# Antibody mutations at the surface of ribosomal protein uL30m

The target is large ribosomal subunit protein uL30m from Leotiomycetes: MSYFRITLMRSGIGLTKRTQGVLKALGLRQRMKTVFYPVTPEVAGQIMKVKELVSVREVDRALTVQELIAERKPDTGFYMEKAVPR

The starting binder is an antibody Fv: VH: QVQLVQSGAEVKKPGSSVKVSCKASGGSFDGDAVSWVRQAPGQGLEWMGWIKPMLGFANYAQKFQGRVIITADESSNTAYMELNSLKSEDTAVYYCAKPPDDDDDDSGDYGDNLMDIWGQGTMVTVSS VL: DIVLTQTPLSLPVSLGDQASISCRSSQSLLDTDGDNYLHWYLQKPGQSPKLLIYKASNRASGVPDRFSGSGSGTDFTLKISRVEAEDLGVYFCSQDLSLNPITFGAGTKLELK

A model of the two together, with the target as the first chain:
């Protein structure tokens, strides 16, 4: 079974009630929050409504909180090699 | 403020099913999860599952997987819990619960599944 | 599933006493956002449960400031600085950590001596 891995990249403050409602339904209440949902048309439809605010990728399993914490230790993770170090 | 109004008490025979409704009054579910929790007489609280109506996604406690069906109708602001193959140990008060009403602040102040607003409870008695 | 162990299960008090209730979790309730997803409820006789404290330490709306919550990770405490008659009932801790089934502690009955 495949999962969407969804991370909130930008705040929904000041956006429409509908957009904020979608973020709330997805459980995306703070920047850099990561959530997992099964790949379904219903979830995909909601993601599309907030696509400008989130980073999404498909993964083969949902991670636990402990696994996410371990992954996020320093901000110098694997994708940081593209960003300027300061 | 939203209130959750549940359907009335039911008396059921073993092997039958019950479907309890939970209607949001004075507001709507929006992006909230709606949880179902039961309490047998003199016992503690037992979470059964939740539904996020906007996502069409329900999640069930393992104990109830295969016997419980949680659904919602957004157009009527009503959530439902159906419990099948009833046994005498299913005698309990059944509650629905949801997070606080949304306001316009960007609050990470509460969880998305927080059980702040509770229905009045529905007594389901299973006896022969 | 995450197990929540409350102590004590029964807490006899006199009005005006300070009361303290413990909730211990089988695993950390600290989520990636830095918050502890541990909540406290009071259920008075014949009533639905009522939220008192959310995310370990935040009082819900309308909850008197004599209620306070503390703790992080696996160990949490609810304190009542001066018990009043309206505070009697059963207190439950609960967790809703991401991707976990929601669970409750067994409850602590706060009752008069």
């Amino acid at each position: 079974m495949s999962y969407f891995r969804i991370t909130l990249m930008r705040s929904g403050i000041g956006l429409t009630k509908r957009t904020q409602g979608v973020l709330k339904a997805l459980g995306l209440r703070q920047r850099m929050k990561t959530v997992f949902y099964p790949v379904t048309p219903e979830v995909a439809g909601q993601i599309m409504k907030v696509k400008e605010l989130v980073s999404v990728r498909e993964v083969d399993r949902a991670l636990t909180v402990q696994e996410l914490i371990a992954e996020r230790k320093p901000d110098t993770g694997f994708y940081m090699e593209k960003a300027v170090p300061r | 403020q939203v209130q959750l109004v549940q359907s009335g008490a039911e008396v059921k025979k073993p092997g039958s099913s019950v479907k309890v409704s939970c209607k949001a009054s004075g507001g709507s579910f929006d992006g909230d999860a709606v949880s179902w929790v039961r309490q047998a007489p003199g016992q503690g609280l037992e979470w059964m599952g939740w539904i996020k109506p906007m996502l069409g996604f329900a999640n069930y406690a393992q104990k109830f997987q295969g016997r419980v069906i949680i659904t919602a109708d957004e157009s009527s602001n009503t959530a439902y819990m159906e419990l099948n193959s009833l046994k005498s140990e299913d005698t309990a008060v059944y509650y629905c619960a949801k997070p606080p009403d949304d306001d316009d602040d960007d609050s990470g102040d509460y969880g998305d599944n927080l059980m702040d607003i509770w229905g009045q409870g529905t007594m389901v008695t299973v006896s022969s | 599933d995450i197990v929540l162990t409350q102590t004590p299960l029964s807490l006899p008090v006199s009005l005006g006493d300070q009361a303290s209730i413990s909730c211990r979790s089988s695993q950390s309730l600290l989520d990636t956002d830095g918050d502890n997803y541990l909540h406290w409820y009071l259920q008075k006789p014949g009533q639905s449960p009522k939220l008192l404290i959310y995310k370990a330490s935040n009082r819900a709306s309308g909850v008197p400031d004599r209620f306070s919550g503390s703790g992080s990770g696996t160990d949490f405490t609810l304190k009542i600085s001066r018990v009043e008659a309206e505070d009697l009932g059963v207190y439950f801790c609960s967790q809703d950590l991401s991707l976990n089934p929601i669970t409750f502690g067994a409850g602590t009955k706060l009752e008069l001596k």

The site spans the target's helical segments around Ala25, Gln46 and Val65, the strand carrying Tyr37, and neighbouring loops. Antibody residues are marked HC (heavy chain) or LC (light chain), and unmarked residues are the target's. Numbering runs sequentially along each chain.

All structures, and all verdicts on whether binding rises, falls or holds, come from computation rather than measurement. Each step mutates the reference, meaning the best design so far.

## The heavy chain at Lys24, Ala25 and Tyr37

What does HC D32E/K52L/F57Y do to the starting design? Predicted affinity is far lower. In the reference, HC Asp32 in CDR-H1 forms a salt bridge with Lys24. In CDR-H2, HC Lys52 hydrogen-bonds to Tyr37 and the Ala25 backbone, while HC Phe57 rests on Tyr37 and Pro38. The mutant cannot be placed reliably. Leucine's inability to donate those bonds is a plausible cause, though no mutation is isolated.

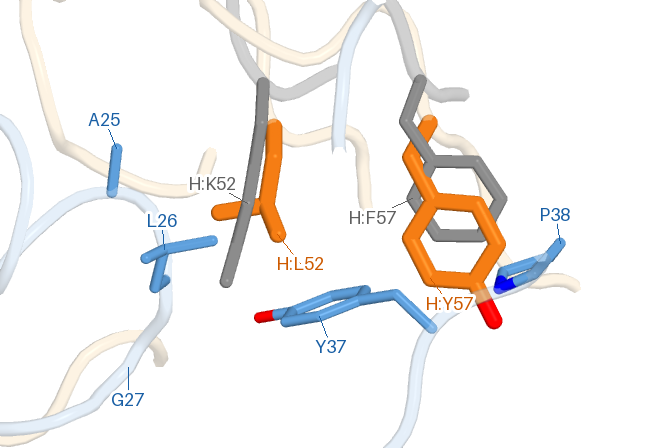
HC F57Y and K52L near Ala25, Tyr37 and Pro38, with old side chains gray, new ones orange and target residues blue. Here and below, any dashes link polar atoms that lie close in one sampled model; the description keeps to bonds found in a majority of the models.

How does HC L55R/D106T fare? It is expected to hurt badly, and no dependable binding arrangement emerges. HC Leu55 normally lies against Ala25, Leu26, Tyr37 and Gln46, whereas HC Asp106 in CDR-H3 has no consistent partner. Pressing a charge into that largely nonpolar patch is the likelier problem.

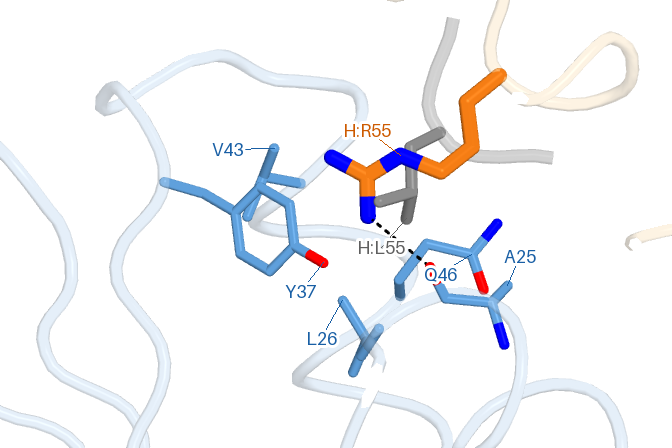
HC L55R beside Ala25, Leu26, Tyr37 and Gln46.

What follows from HC K52H with LC Q27T? The modelled interaction gets much weaker, leaving the complex uncertain. LC Gln27 in CDR-L1 only grazes Gln66 in the reference, so suspicion falls on HC position 52. Histidine can donate hydrogen bonds, but may lack the reach to join Ala25 and Tyr37.

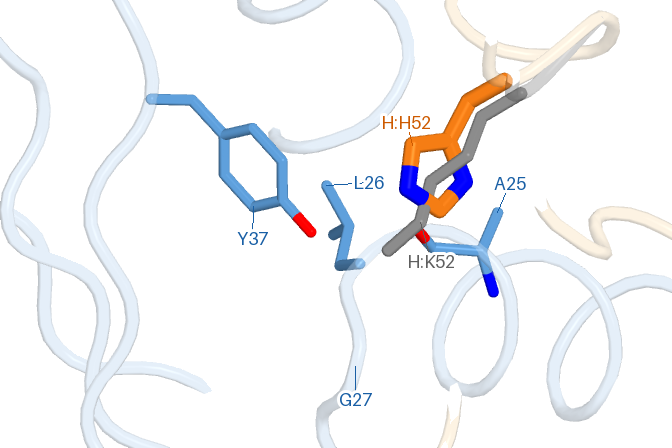
HC K52H beside Ala25 and Tyr37.

## The CDR-H3 and CDR-H2 loops

What is the effect of HC D102S/D112Q? The pair is predicted to be tolerated without gain, so the reference stays. At HC position 102, serine brushes Lys24 just as aspartate does. HC Asp112 packs against Gly27 and pairs with Arg29, while glutamine instead hydrogen-bonds to the Gly27 backbone. One polar interaction may compensate for the other.

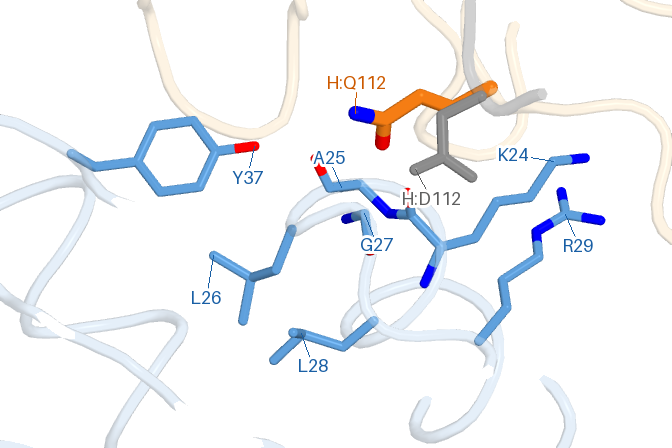
HC D112Q near Gly27 and Arg29.

Where does HC K52E/Y110L lead? It is computed to be strongly unfavorable, with no trustworthy placement of the antibody. HC Tyr110 has only a glancing contact with Arg29 to lose. Glutamate at HC position 52, however, replaces a donor with an acceptor, which probably suits the Ala25 backbone carbonyl poorly.

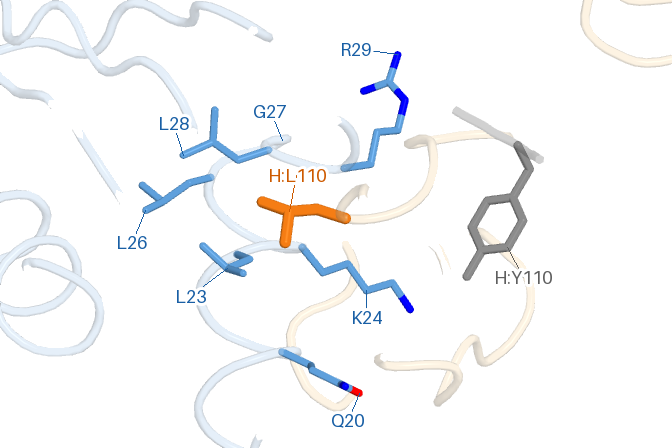
HC Y110L near Lys24 and Arg29, with the variant laid onto the earlier design's pose.

How about HC M54S/D102Q? Predicted affinity drops steeply, and the binding geometry becomes unclear. In the reference, HC Met54 covers Gly21, Val22, Ala25 and Gln46, and its backbone hydrogen-bonds to Gln46. HC Asp102 merely skims Lys24. Serine is probably too small and polar to cover the helical surface as methionine does.

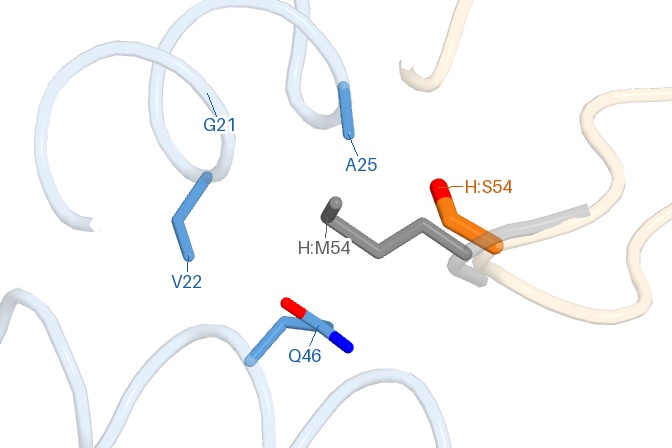
HC M54S beside Gly21, Val22, Ala25 and Gln46.

## CDR-H2 and the light-chain loops

What happens with HC G56R and LC D33S? They are expected to help, and this design becomes the reference. HC Gly56 has no steady contact, but arginine reaches Glu42 and packs against it, perhaps aided by their opposite charges. LC Ser33 turns aspartate's simple contact with Gln30 into a hydrogen bond. Either could contribute to the gain, which comes despite HC Met54 losing its backbone bond to Gln46.

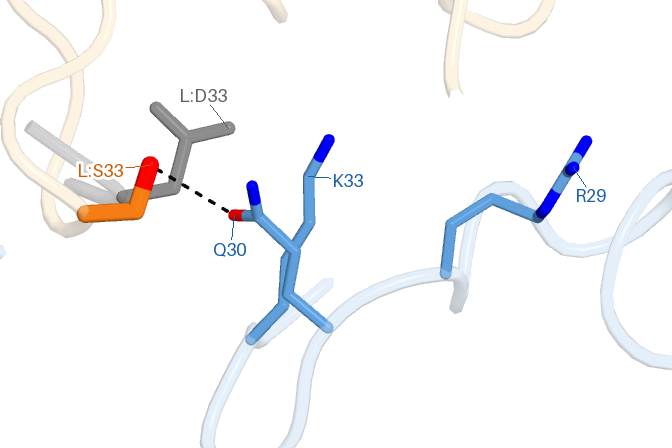
LC D33S near Arg29, Gln30 and Lys33.

What does HC F57Y do alongside LC L99Q? The modelled interaction gets stronger, and both mutations are carried forward. Tyrosine keeps the aromatic packing on Tyr37 and Pro38. In CDR-L3, leucine's packing on Phe36 gives way to glutamine's light contacts with Phe36, Ala62 and Leu63. The HC Pro100 backbone also gains a hydrogen bond to Lys24, so a small shift in seating may be responsible. Tyrosine's presence here suggests that the first step's loss lay with its companions.

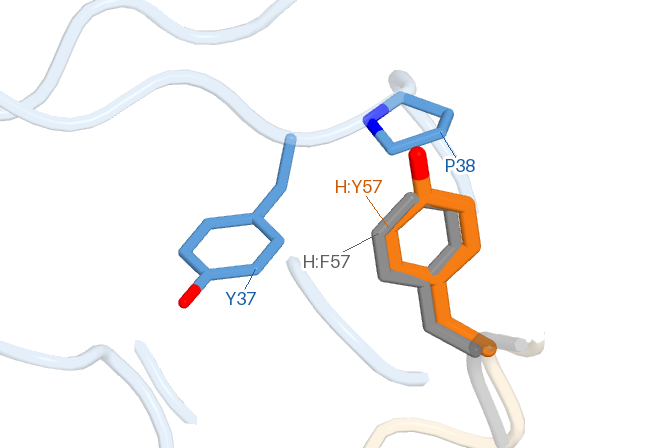
HC F57Y beside Tyr37 and Pro38.

How does the new reference respond to HC L55Q/P100E with LC D31F? The combination is predicted to be severely damaging and yields no credible complex. Glutamine puts a polar group where HC Leu55 meets Leu26, Tyr37 and Gln46. Replacing HC Pro100 may reshape the backbone that bonds to Lys24, and phenylalanine adds bulk where LC Asp31 skirts Val65 and Ile69. Any of these could matter.

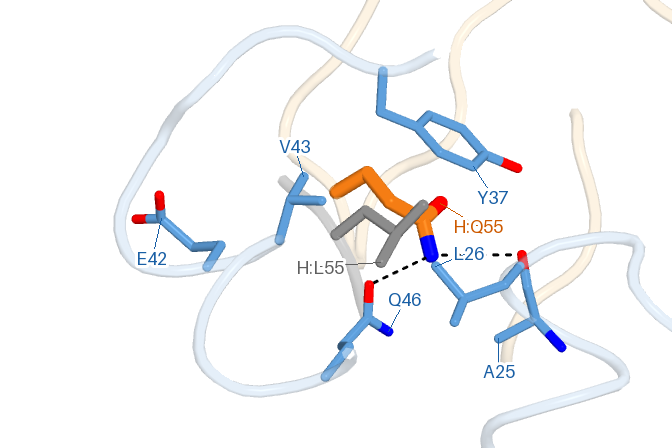
HC L55Q near Leu26, Tyr37 and Gln46.

What comes of HC L55F with LC S33D? Predicted affinity is lower. Phenylalanine keeps leucine's partners and adds Ala25 and Val43. LC Asp33 gives up serine's hydrogen bond to Gln30 but still packs there, and forms a salt bridge with Lys33. HC Tyr110 also engages Lys24, and HC Lys52 packs on Tyr37. These richer contacts do not explain the decline.

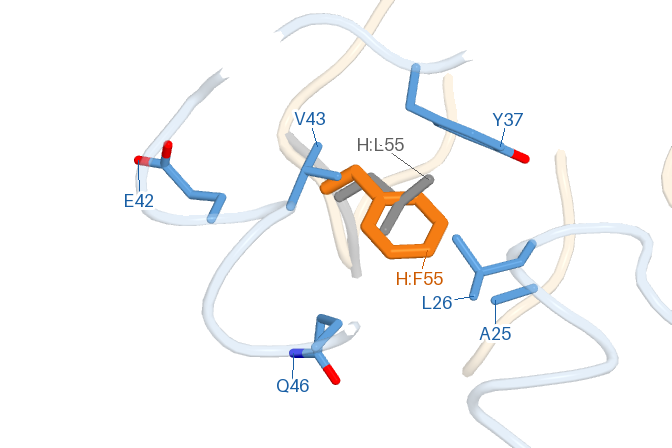
HC L55F among Ala25, Leu26, Tyr37, Val43 and Gln46.

And if HC L55F is paired with LC N100Q? This is computed to be unfavorable too. The ring again adds Ala25 and Val43, and LC Gln100 lightly meets Thr64, where asparagine has no lasting contact. LC Gln99 settles onto Phe36 and Leu63, but HC Pro100 loses its bond to Lys24. Phenylalanine is common to both steps, suggesting that it fits this patch less well than leucine.

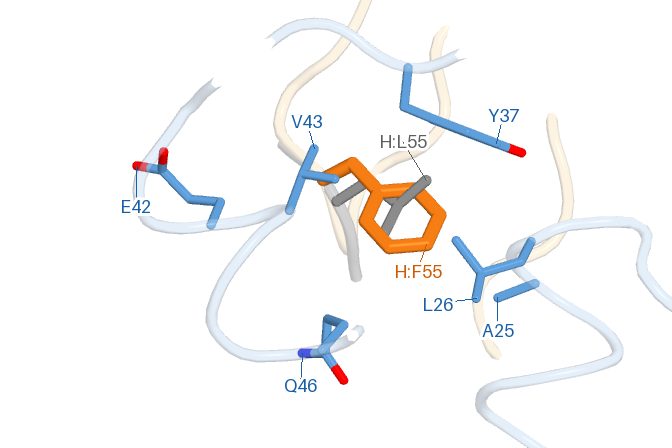
HC L55F near Leu26, Tyr37, Glu42, Val43 and Gln46.

## The Lys24–Gln30 stretch and its neighbours

What is the result of HC D32N/R56G/D102R? It is expected to hurt. HC Asp102 by now packs on Lys24 and forms salt bridges with Lys24 and Arg29, whereas arginine makes no stable contact, plausibly through repulsion. Neutral HC Asn32 loses its salt bridge to Lys24, glycine abandons Glu42, and the HC Pro100 bond disappears. New salt bridges from HC Asp112 to Arg29 and Lys33 apparently cannot compensate.

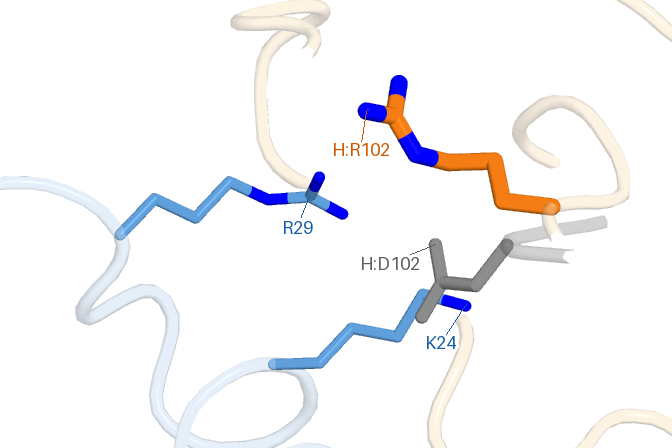
HC D102R near Lys24 and Arg29.

How does HC K52H/M54V compare? The modelled interaction gets far weaker. Histidine only brushes Ala25 and Tyr37, without lysine's hydrogen bonds. Valine keeps Gln46 but loses methionine's hold on Val22 and Ala25. Bonds from HC Pro100 to Lys24 and from LC Ser33 and LC Asp35 to Gln30 also vanish, suggesting that shorter CDR-H2 side chains unsettle the wider interface.

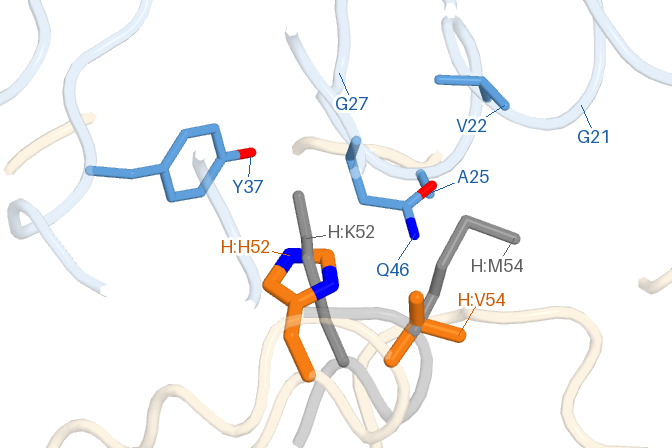
HC M54V and K52H near Val22, Ala25, Tyr37 and Gln46.

What does HC N113L with LC L29V/N100Q bring? The set is predicted to be advantageous and becomes the reference. Neither HC position 113 nor LC position 29 contacts the target steadily, before or after. LC Gln100 grazes Thr64, and LC Gln99 gains packing on Phe36. These modest changes leave the gain largely unexplained, although altered loop shape is possible. LC N100Q appearing here strengthens the case against the earlier HC L55F.

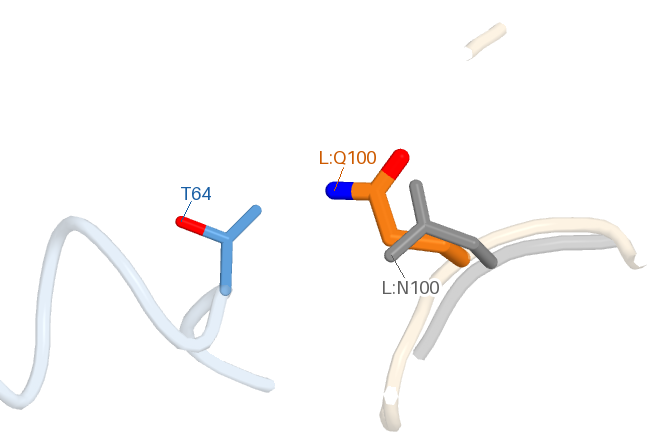
LC N100Q beside Thr64.

What happens under HC K52I/R56G/D109Y? Predicted affinity falls. Isoleucine packs on Ala25 but cannot supply lysine's hydrogen bonds, and glycine gives up Glu42. HC Tyr109 packs on Gln30, which aspartate only skims. HC Asp112 gains a salt bridge with Lys33, while HC Asp102 stops packing on Lys24. The added contacts seem a poor exchange for those lost in CDR-H2.

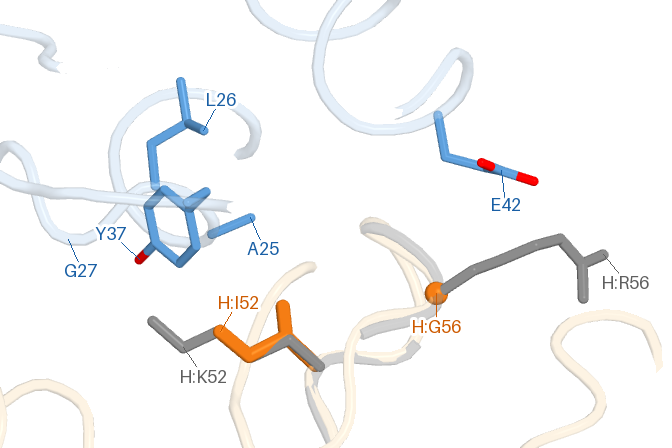
HC K52I and R56G near Ala25, Tyr37 and Glu42.

How does HC D102S/D109S/D112P turn out? It is computed to be unfavorable. HC Ser102 cannot maintain the salt bridges to Lys24 and Arg29, and HC Ser109 loses faint contacts with Arg29 and Gln30. Proline preserves the packing on Gly27, and LC Asp31 gains a salt bridge with Lys33. HC D102S was part of a neutral step before Asp102 formed its bridges, so its cost may depend on context, though proline could also distort the loop.

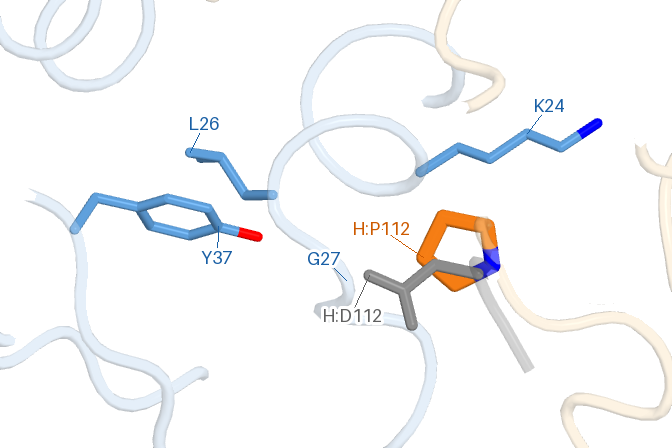
HC D112P near Lys24 and Gly27.

What about LC D31T/D35N? The pair is predicted to be damaging, and the reference stands. LC Asp31 lightly touches Gln30 and Val65, and LC Asp35 hydrogen-bonds to Gln30, but neither replacement holds a contact. HC Asp102 also loses its hold on Lys24 and Arg29. These light-chain acids may help seat both chains against this basic region.

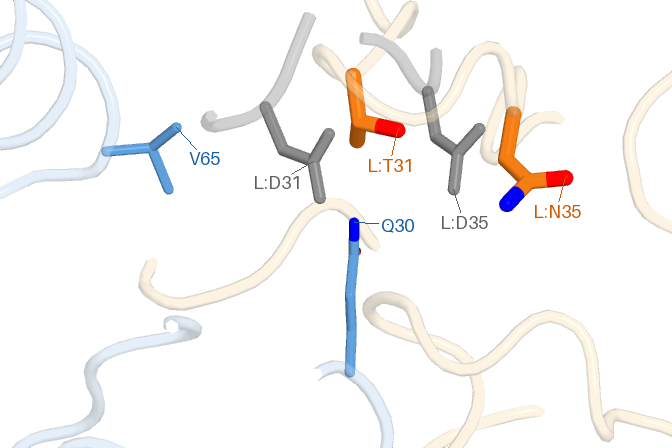
LC D31T and D35N near Gln30 and Val65.

## The whole interface

The best design carries HC G56R/F57Y/N113L and LC L29V/D33S/L99Q/N100Q. Its interface is modelled with confidence, and its predicted binding is far stronger than that of the starting design.

Its sequence is: VH: QVQLVQSGAEVKKPGSSVKVSCKASGGSFDGDAVSWVRQAPGQGLEWMGWIKPMLRYANYAQKFQGRVIITADESSNTAYMELNSLKSEDTAVYYCAKPPDDDDDDSGDYGDLLMDIWGQGTMVTVSS VL: DIVLTQTPLSLPVSLGDQASISCRSSQSVLDTSGDNYLHWYLQKPGQSPKLLIYKASNRASGVPDRFSGSGSGTDFTLKISRVEAEDLGVYFCSQDLSQQPITFGAGTKLELK

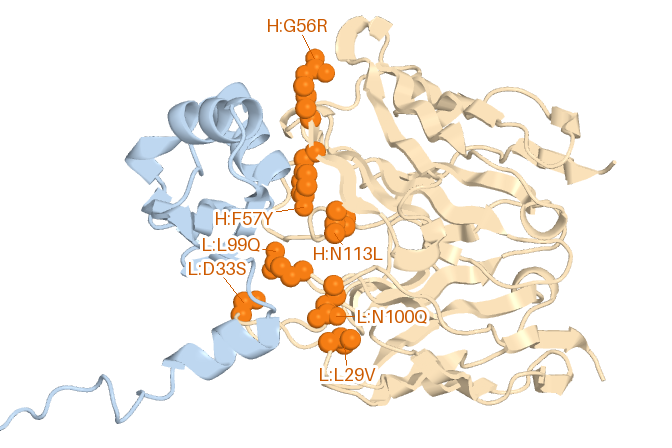
The whole final complex, with the target pale blue, the binder pale orange and side chains that differ from the start as orange spheres.

The predictions favor an interface centred on CDR-H2, although mutations always came in groups and individual roles remain inferences. HC position 52 suits lysine, a long donor reaching Tyr37 and the Ala25 backbone. HC Met54 and HC Leu55 provide aliphatic cover for Val22, Ala25, Leu26, Tyr37 and Gln46. HC Arg56 meets Glu42, and an aromatic ring at HC position 57 lies on Tyr37 and Pro38.

Around this core, the predictions favor aspartates at HC positions 32 and 102 facing Lys24, with the latter also reaching Arg29. Gln30 suits small hydrogen-bonding partners, LC Ser33 and LC Asp35. LC Tyr37 bonds to Lys33, LC Leu97 covers Val65, and LC Gln99 lies against Phe36 and Leu63.

The computed results argue against replacing HC Lys52, shortening HC Met54, putting a polar, charged or aromatic side chain at HC position 55, or removing the acids that face the Lys24–Gln30 stretch. Extra contacts alone are no guarantee of higher predicted affinity.